Biochemist: A phenylalanine sits on one helix of this site, with charged side chains close by. What meets it? The target is a bacterial plasmid stabilization system protein, and the binder is an antibody Fv.

Target: MKVVFRPEAEQELLEAQNWYEACAVGLGFEFARAVDAAISKMQRMPLAFPRIEGEFRHILTRKFPYSIIYHASSTEIIVVSVFHHRRKPKVWLQHTKG

Starting design: VH: QVQLVQSGAEVKKPGSSVKVSCKASGYTFAYYYMSWVRQAPGQGLEWMGRILPPEDKTNYAQKFQGRVTITADKSTSTAYMELSSLRSEDTAVYYCARPRLPFMSNRVLDYWGQGTTVTVSS VL: QSVLTQPPSASGTPGQRVTISCSGSSSNIGSNNVNWYQQLPGTAPKLLIYDDRRRPRGVPDRFSGSKSGTSASLAISGLQSEDEADYYCAAWDDSLNAWVFGGGIKLTVL

The two are predicted to dock like this:
Amino acid sequence: MKVVFRPEAEQELLEAQNWYEACAVGLGFEFARAVDAAISKMQRMPLAFPRIEGEFRHILTRKFPYSIIYHASSTEIIVVSVFHHRRKPKVWLQHTKG
Amino acid sequence: QVQLVQSGAEVKKPGSSVKVSCKASGYTFAYYYMSWVRQAPGQGLEWMGRILPPEDKTNYAQKFQGRVTITADKSTSTAYMELSSLRSEDTAVYYCARPRLPFMSNRVLDYWGQGTTVTVSS
Amino acid sequence: QSVLTQPPSASGTPGQRVTISCSGSSSNIGSNNVNWYQQLPGTAPKLLIYDDRRRPRGVPDRFSGSKSGTSASLAISGLQSEDEADYYCAAWDDSLNAWVFGGGIKLTVL
């Protein structure tokens, strides 16, 4: 099952990666690998991770305070947010309206 | 702004090698695959391979395995593609191309260099 | 021989709708997203559509993409003279572990 990103989720991924790289050289790369690993698990078992709101599910990244928020249809998985745990849920709910 | 600026046109003899450079700016070079794609005159696009700079991790199309070497220099944010044992059918425009997203395998190639014309003739 | 199959050419008149097809297999289009490139003469390819149907910023909404099974389509509505270009479909191929492209289609605006 293929994975697509909402534009807002793409932007959140890039912003987080840039932020971690500014904290320490190479840390942005480790963040991107953690996200990639989480997406790979999600692809193998798209319904295995907890619902957070309606049909939207989330998977935690290892080592980082970020979740991948997504929903699975019959044909694809849509990532709606790369979400920092300290942000309010309204931020990613707006991504679902586009 | 993301920019990929390639080295100038080259004329080569059969049996020689060519090394094309691609200097990147406007982003963190080390975090993205860099792909090389060529286009023979009047022909379509042909992916040659890619590198992930932090690990020097390369992946080559089977057609070019053994003739192509892709490298990267993080200190200058520059990728290189070297093609050896040149033949006339290697006459093409060679492009470097970067994916839209960092590190993630199989992400669409969104940013392209201006292209480098390589002519192989006797 | 291109891995993805496209018709070699298409034509239309200004204001018309044109649909450009692309055929692949289960190892590429059937399992992976389809992307579309526009190439004007003497220039590098420009990303036109990614992830089957999404437009990058700056691409007009008269360009749209769709996919069904192992086939994909690019539709151009309200055809304009500047749309005269070569158009390529692309996808990752899991069996080849490589990007694969269509042979390209030359769109002529009459």

Structural biologist: That is Phe29, met by VH Tyr31, VH Pro54 and VH Phe103. The third VH loop also reaches Phe5, Glu10 and Leu14, while VL lies along the target's N-terminal strand. All structures and binding effects here are computed, not measured. Numbering is sequential along each chain, and residues without a VH or VL label are the target's.

Biochemist: What happens with VL p.Asn32Trp, p.Asn33Gln and p.Asp51Ile together?

Structural biologist: VL Asn32 grazes Lys2, VL Asn33 touches Lys2 and hydrogen-bonds to the Val3 backbone, and VL Asp51 rests against Val4, near Glu10. The mutant ranks worse than the start and has no reliable pose. Bulkier side chains may crowd the strand, but no single substitution can be blamed.

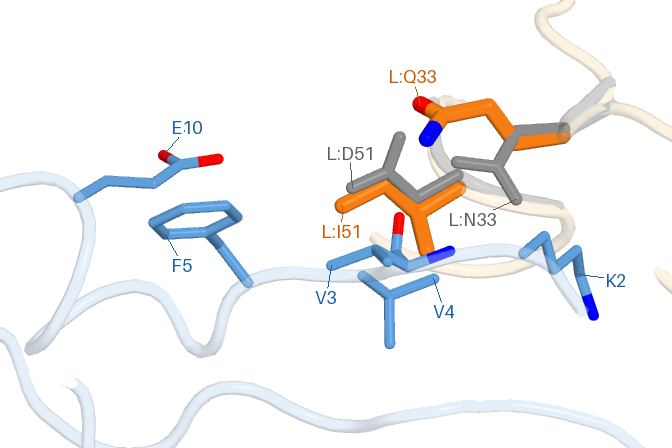
VL p.Asp51Ile and p.Asn33Gln laid onto the earlier pose, with old side chains gray, new ones orange, and target Lys2 to Phe5 and Glu10 blue. Dashes in these pictures mark polar contacts in a single prediction; a bond that most other predictions lack is treated as absent in the text.

Biochemist: And VL p.Arg53Lys?

Structural biologist: The arginine forms a salt bridge with Glu76. The ranking is about the same, so the start remains the running best. Lysine finds no lasting contact, which suggests that this bridge contributes little.

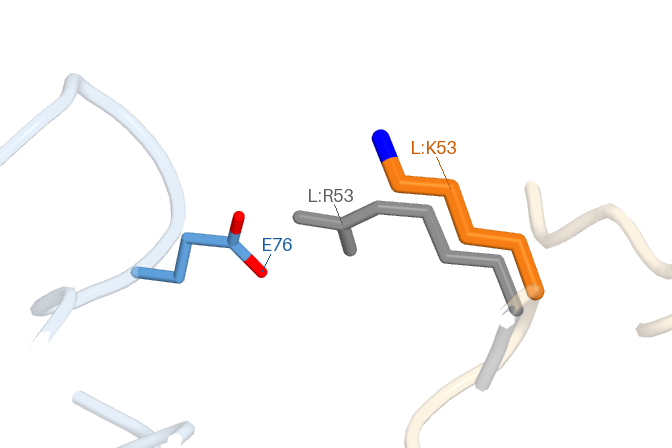
VL p.Arg53Lys with target Glu76.

Biochemist: What about VL p.Asn33Asp?

Structural biologist: This is the asparagine that touches Lys2 and bonds to the Val3 backbone. The substitution is predicted to destabilize the complex. The pose is uncertain, but an amide can donate a hydrogen bond and a carboxylate cannot, which may outweigh any attraction to Lys2.

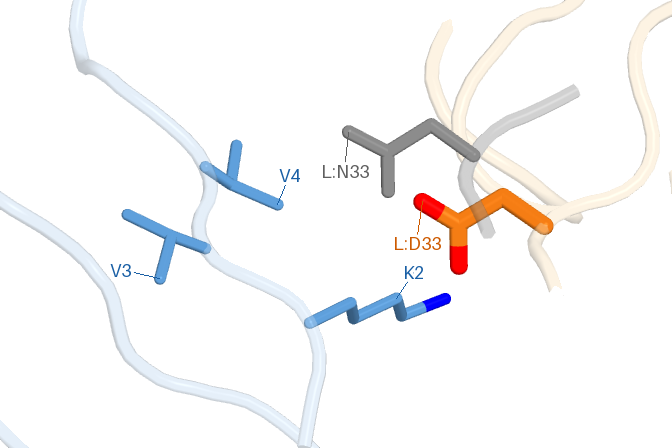
VL p.Asn33Asp with target Lys2, Val3 and Val4.

Biochemist: How do VH p.Leu52Tyr, VH p.Leu101Gly and VL p.Arg54Gln fare together?

Structural biologist: VH Leu52 has no persistent contact, VH Leu101 leans on Glu10, and VL Arg54 bonds to the Phe5 backbone while lying against the like-charged Arg6. This mutant ranks far worse and cannot be placed with confidence. Glycine may loosen the loop and glutamine may miss the backbone bond, though the effects are inseparable.

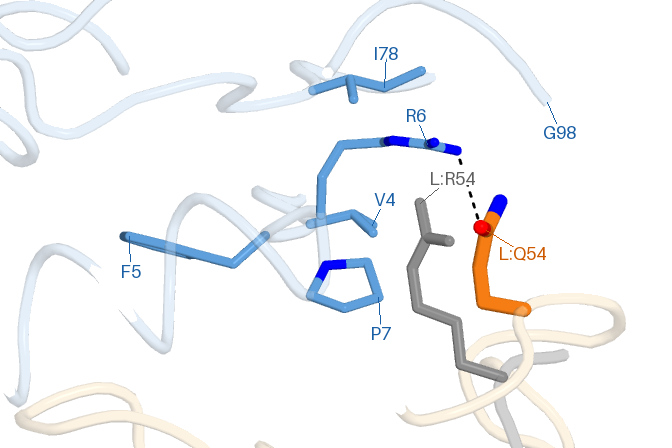
VL p.Arg54Gln with target Val4, Phe5, Arg6 and Pro7.

Biochemist: What does VH p.Arg107Leu do?

Structural biologist: The arginine lies against Phe5, and leucine ranks worse. Without a dependable structure, I can only infer that this spot beside the strand prefers a long side chain with a polar tip.

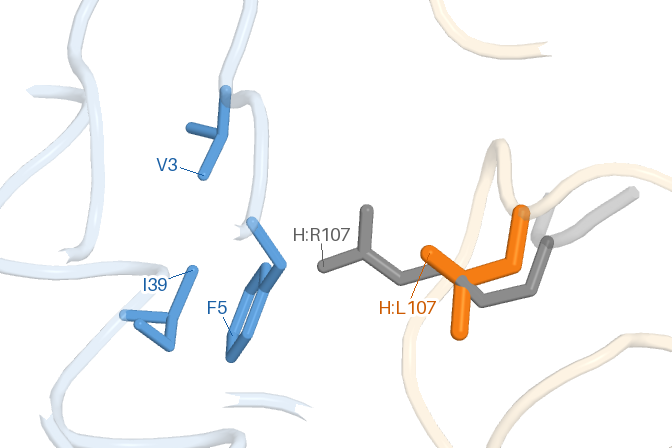
VH p.Arg107Leu with target Val3, Phe5 and Ile39.

Biochemist: And VH p.Lys57Glu with VL p.Asn33Tyr and VL p.Arg53Lys?

Structural biologist: VH Lys57 has no regular partner, VL Asn33 holds the Val3 backbone, and VL Arg53 pairs with Glu76. The combination is predicted to destabilize the complex greatly, so the start still stands. No clear pose emerges. Since VL p.Arg53Lys is neutral alone, I suspect the loss of the small amide, without excluding the charge reversal in VH.

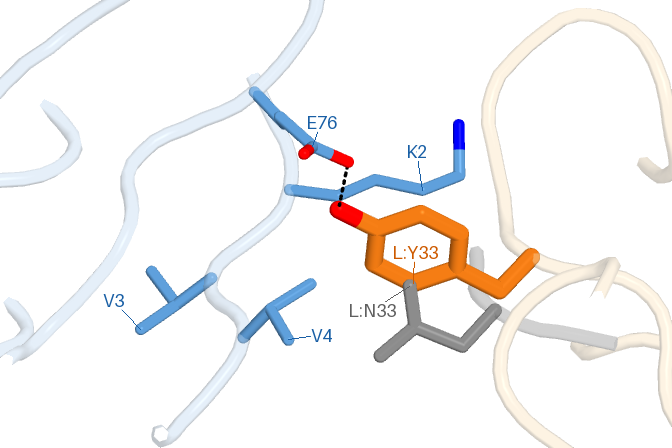
VL p.Asn33Tyr with target Lys2, Val3, Val4 and Glu76.

Biochemist: What about VH p.Pro54Ala?

Structural biologist: The proline, in the second VH loop, sits against Phe29. Alanine ranks far better and gives the new running best. It keeps that contact, while VH Tyr31 gains a hydrogen bond to the Gly26 backbone and leaves Gln17 and Gly28. Removing the rigid ring plausibly lets the neighboring loops settle differently around Phe29.

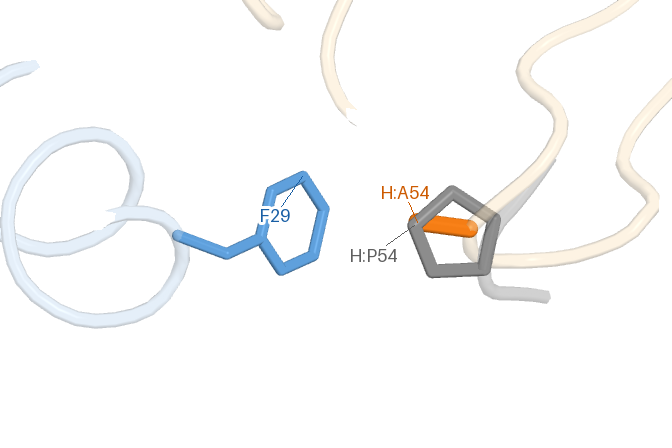
VH p.Pro54Ala with target Phe29.

Biochemist: On that background, what does VH p.Phe103Lys do?

Structural biologist: The ring now touches Phe29, Arg33 and Asp36. Lysine is predicted to stabilize the complex and is carried forward. It retains those neighbors, adds Ala32 and forms a salt bridge with Asp36. VH Pro102 also gains Leu13 and Ala32, though VH Met104 loses Val35. Lysine probably suits this helix because its hydrocarbon stem can pack while its tip meets the acid.

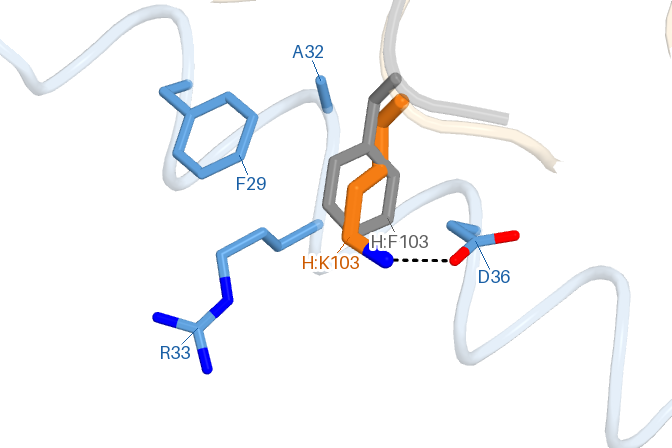
VH p.Phe103Lys with target Phe29, Ala32, Arg33 and Asp36.

Biochemist: How about VL p.Asp51Tyr?

Structural biologist: The aspartate touches Val4, with its charge close to that of Glu10. The mutant ranks worse than the running best. Yet tyrosine contacts Val4 and Phe5 and hydrogen-bonds to Glu10, and VH Leu101 and VL Arg54 gain contacts too. The cost may lie elsewhere: VH Pro102 loses Leu13 and Ala32, and VH Arg107 loses a bond to the Val3 backbone. An attractive local fit can disturb its neighbors.

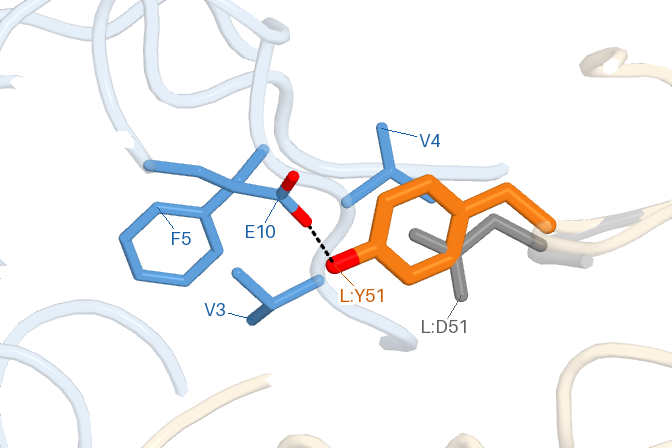
VL p.Asp51Tyr with target Val3, Val4, Phe5 and Glu10.

Biochemist: And VH p.Thr28Arg?

Structural biologist: This threonine in the first VH loop makes no sustained contact. Arginine ranks better and joins the running best. It reaches Glu21, so added length and a complementary charge probably help, although no salt bridge is modelled.

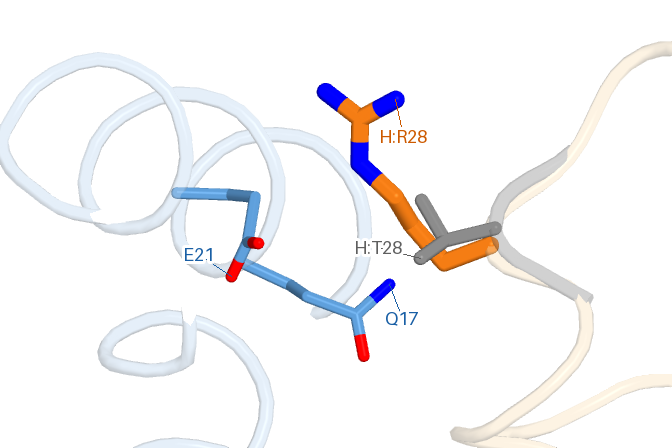
VH p.Thr28Arg with target Gln17 and Glu21.

Biochemist: What comes of VH p.Pro102Ser, VH p.Arg107Tyr and VL p.Tyr50Phe?

Structural biologist: VH Pro102 nestles among Leu13, Leu14, Gln17 and Ala32, VH Arg107 bonds to the Val3 backbone, and VL Tyr50, in the framework, just brushes Glu10. Together the substitutions are predicted to destabilize the complex severely. The pose is unresolved. Losing the proline's nonpolar fit or the arginine's bond could each contribute.

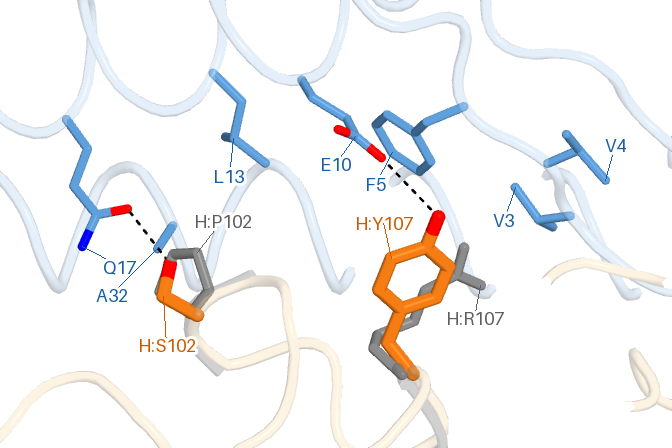
VH p.Pro102Ser and p.Arg107Tyr with target Val3, Phe5, Leu13, Gln17 and Ala32.

Biochemist: What about VH p.Tyr31Val?

Structural biologist: The tyrosine lies against Glu21 and Phe29 and hydrogen-bonds to both Glu21 and the Gly26 backbone. Valine ranks far worse. There is no trustworthy pose, but a short side chain without a hydroxyl presumably cannot span those partners.

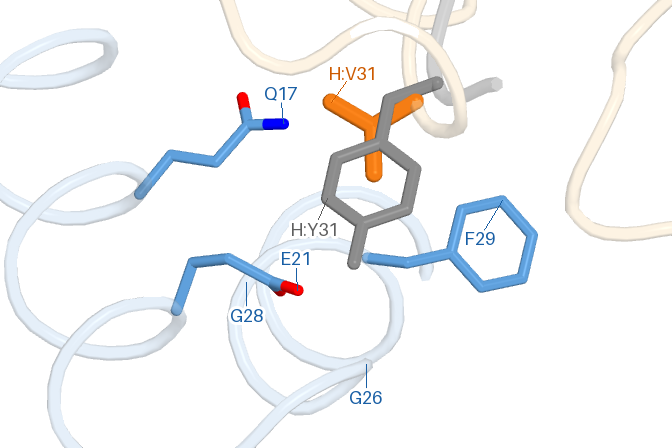
VH p.Tyr31Val with target Glu21, Gly26 and Phe29.

Biochemist: And VL p.Asp51Glu?

Structural biologist: The aspartate still sits on Val4 near Glu10. The ranking is essentially unchanged, and the substitution is not kept. Glutamate adds a bond to the Phe5 backbone, with new contacts elsewhere to Lys2, Pro7 and Leu14, but stays close to Glu10. The contacts do not explain why these additions bring no gain.

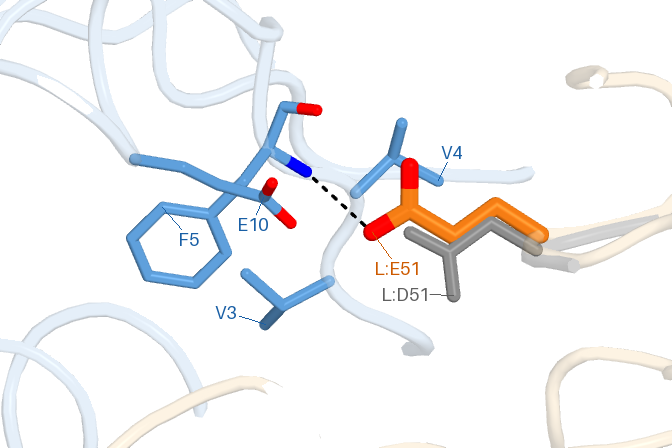
VL p.Asp51Glu with target Val3, Val4, Phe5 and Glu10.

Biochemist: How does VH p.Arg107Phe fare?

Structural biologist: The arginine supplies a hydrogen bond to the Val3 backbone. Replacing it is predicted to destabilize the complex greatly. The ring meets Phe5 but cannot make that bond, and VH Lys103 loses Ala32. As with leucine, nonpolar contact seems a poor exchange for the charged, hydrogen-bonding tip.

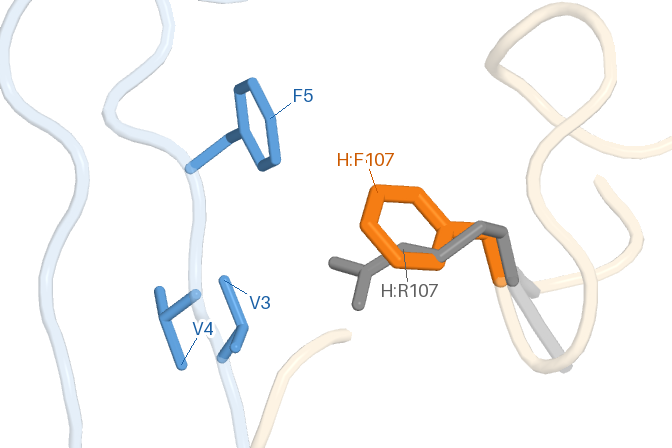
VH p.Arg107Phe with target Val3, Val4 and Phe5.

Biochemist: What about VL p.Gly30Asp, p.Asn32Ser and p.Asp51Glu together?

Structural biologist: VL Gly30 has no settled contact, VL Asn32 skims Lys2, and VL Asp51 touches Val4. This mutant ranks better and becomes the running best. VL Asp30 finds no partner, VL Ser32 still only skims Lys2, and VL Glu51 bonds to the Phe5 backbone. VL Asn33 trades packing against Lys2 for a hydrogen bond, VH Arg107 touches Phe5, and VL Arg54 touches Pro7. The glutamate alone is neutral, so the other substitutions or the combination presumably matter, but the contacts do not show how.

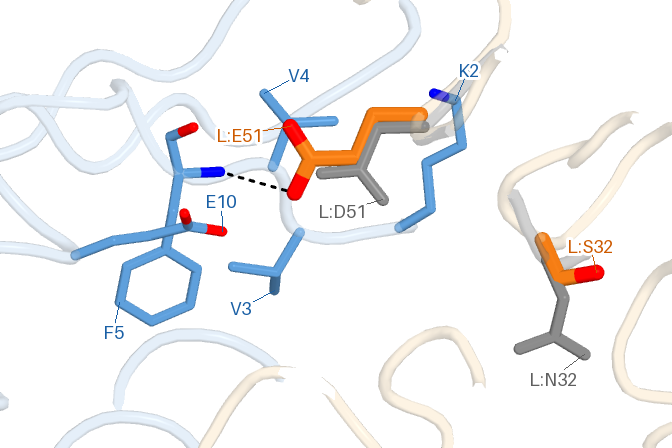
VL p.Asp51Glu and p.Asn32Ser with target Lys2 to Phe5 and Glu10.

Biochemist: And VH p.Glu55Thr with VL p.Arg53Lys and VL p.Arg54Lys?

Structural biologist: VH Glu55 touches Phe29 and forms a salt bridge with Arg33, VL Arg53 pairs with Glu76 near Lys2, and VL Arg54 rests on Pro7 near Arg6. The mutant ranks far worse and is dropped. Its pose is uncertain. Given that VL p.Arg53Lys is tolerated alone, the likelier causes are losing the Arg33 bridge or replacing VL Arg54.

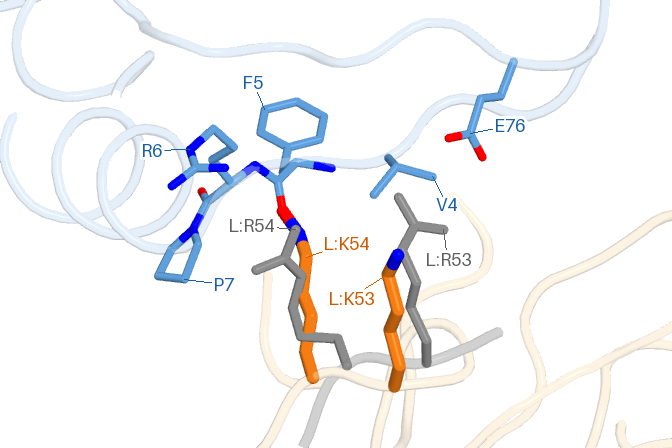
VL p.Arg54Lys and p.Arg53Lys with target Phe5, Arg6, Pro7 and Glu76.

Biochemist: Which design is best overall?

Structural biologist: The one carrying VH p.Thr28Arg, p.Pro54Ala and p.Phe103Lys with VL p.Gly30Asp, p.Asn32Ser and p.Asp51Glu. It ranks far better than the start, and its interface is predicted with confidence.

Final design: VH: QVQLVQSGAEVKKPGSSVKVSCKASGYRFAYYYMSWVRQAPGQGLEWMGRILPAEDKTNYAQKFQGRVTITADKSTSTAYMELSSLRSEDTAVYYCARPRLPKMSNRVLDYWGQGTTVTVSS VL: QSVLTQPPSASGTPGQRVTISCSGSSSNIDSSNVNWYQQLPGTAPKLLIYEDRRRPRGVPDRFSGSKSGTSASLAISGLQSEDEADYYCAAWDDSLNAWVFGGGIKLTVL

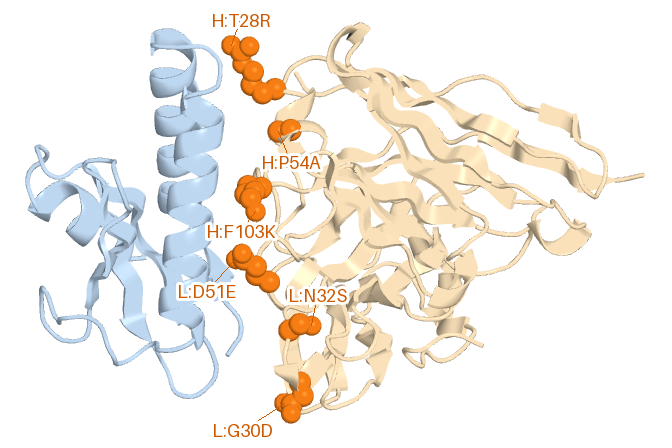
The whole final complex, with the target pale blue, the binder pale orange and side chains that differ from the start as orange spheres.

Biochemist: So what does this target want from a binder?

Structural biologist: On the helices, the predictions favor close packing bordered by complementary charges. Around Phe29, that means a small alanine at VH 54 and a tyrosine at VH 31 that reaches Glu21 and Gly26. Long basic side chains suit VH 103, facing Asp36, and VH 28, facing Glu21. The best design also keeps VH Leu101 and VH Pro102 against Leu14, VH Arg100 paired with Glu10, and VH Glu55 paired with Arg33, though none of these is tested alone.

Along the strand, the predictions favor side chains that hydrogen-bond to the backbone, especially VL Asn33 and VH Arg107 at Val3, with either acid acceptable at VL 51. They argue against nonpolar replacements at VH 107, valine at VH 31, aspartate at VL 33 and a bulky ring at VL 51, even one that makes new contacts of its own.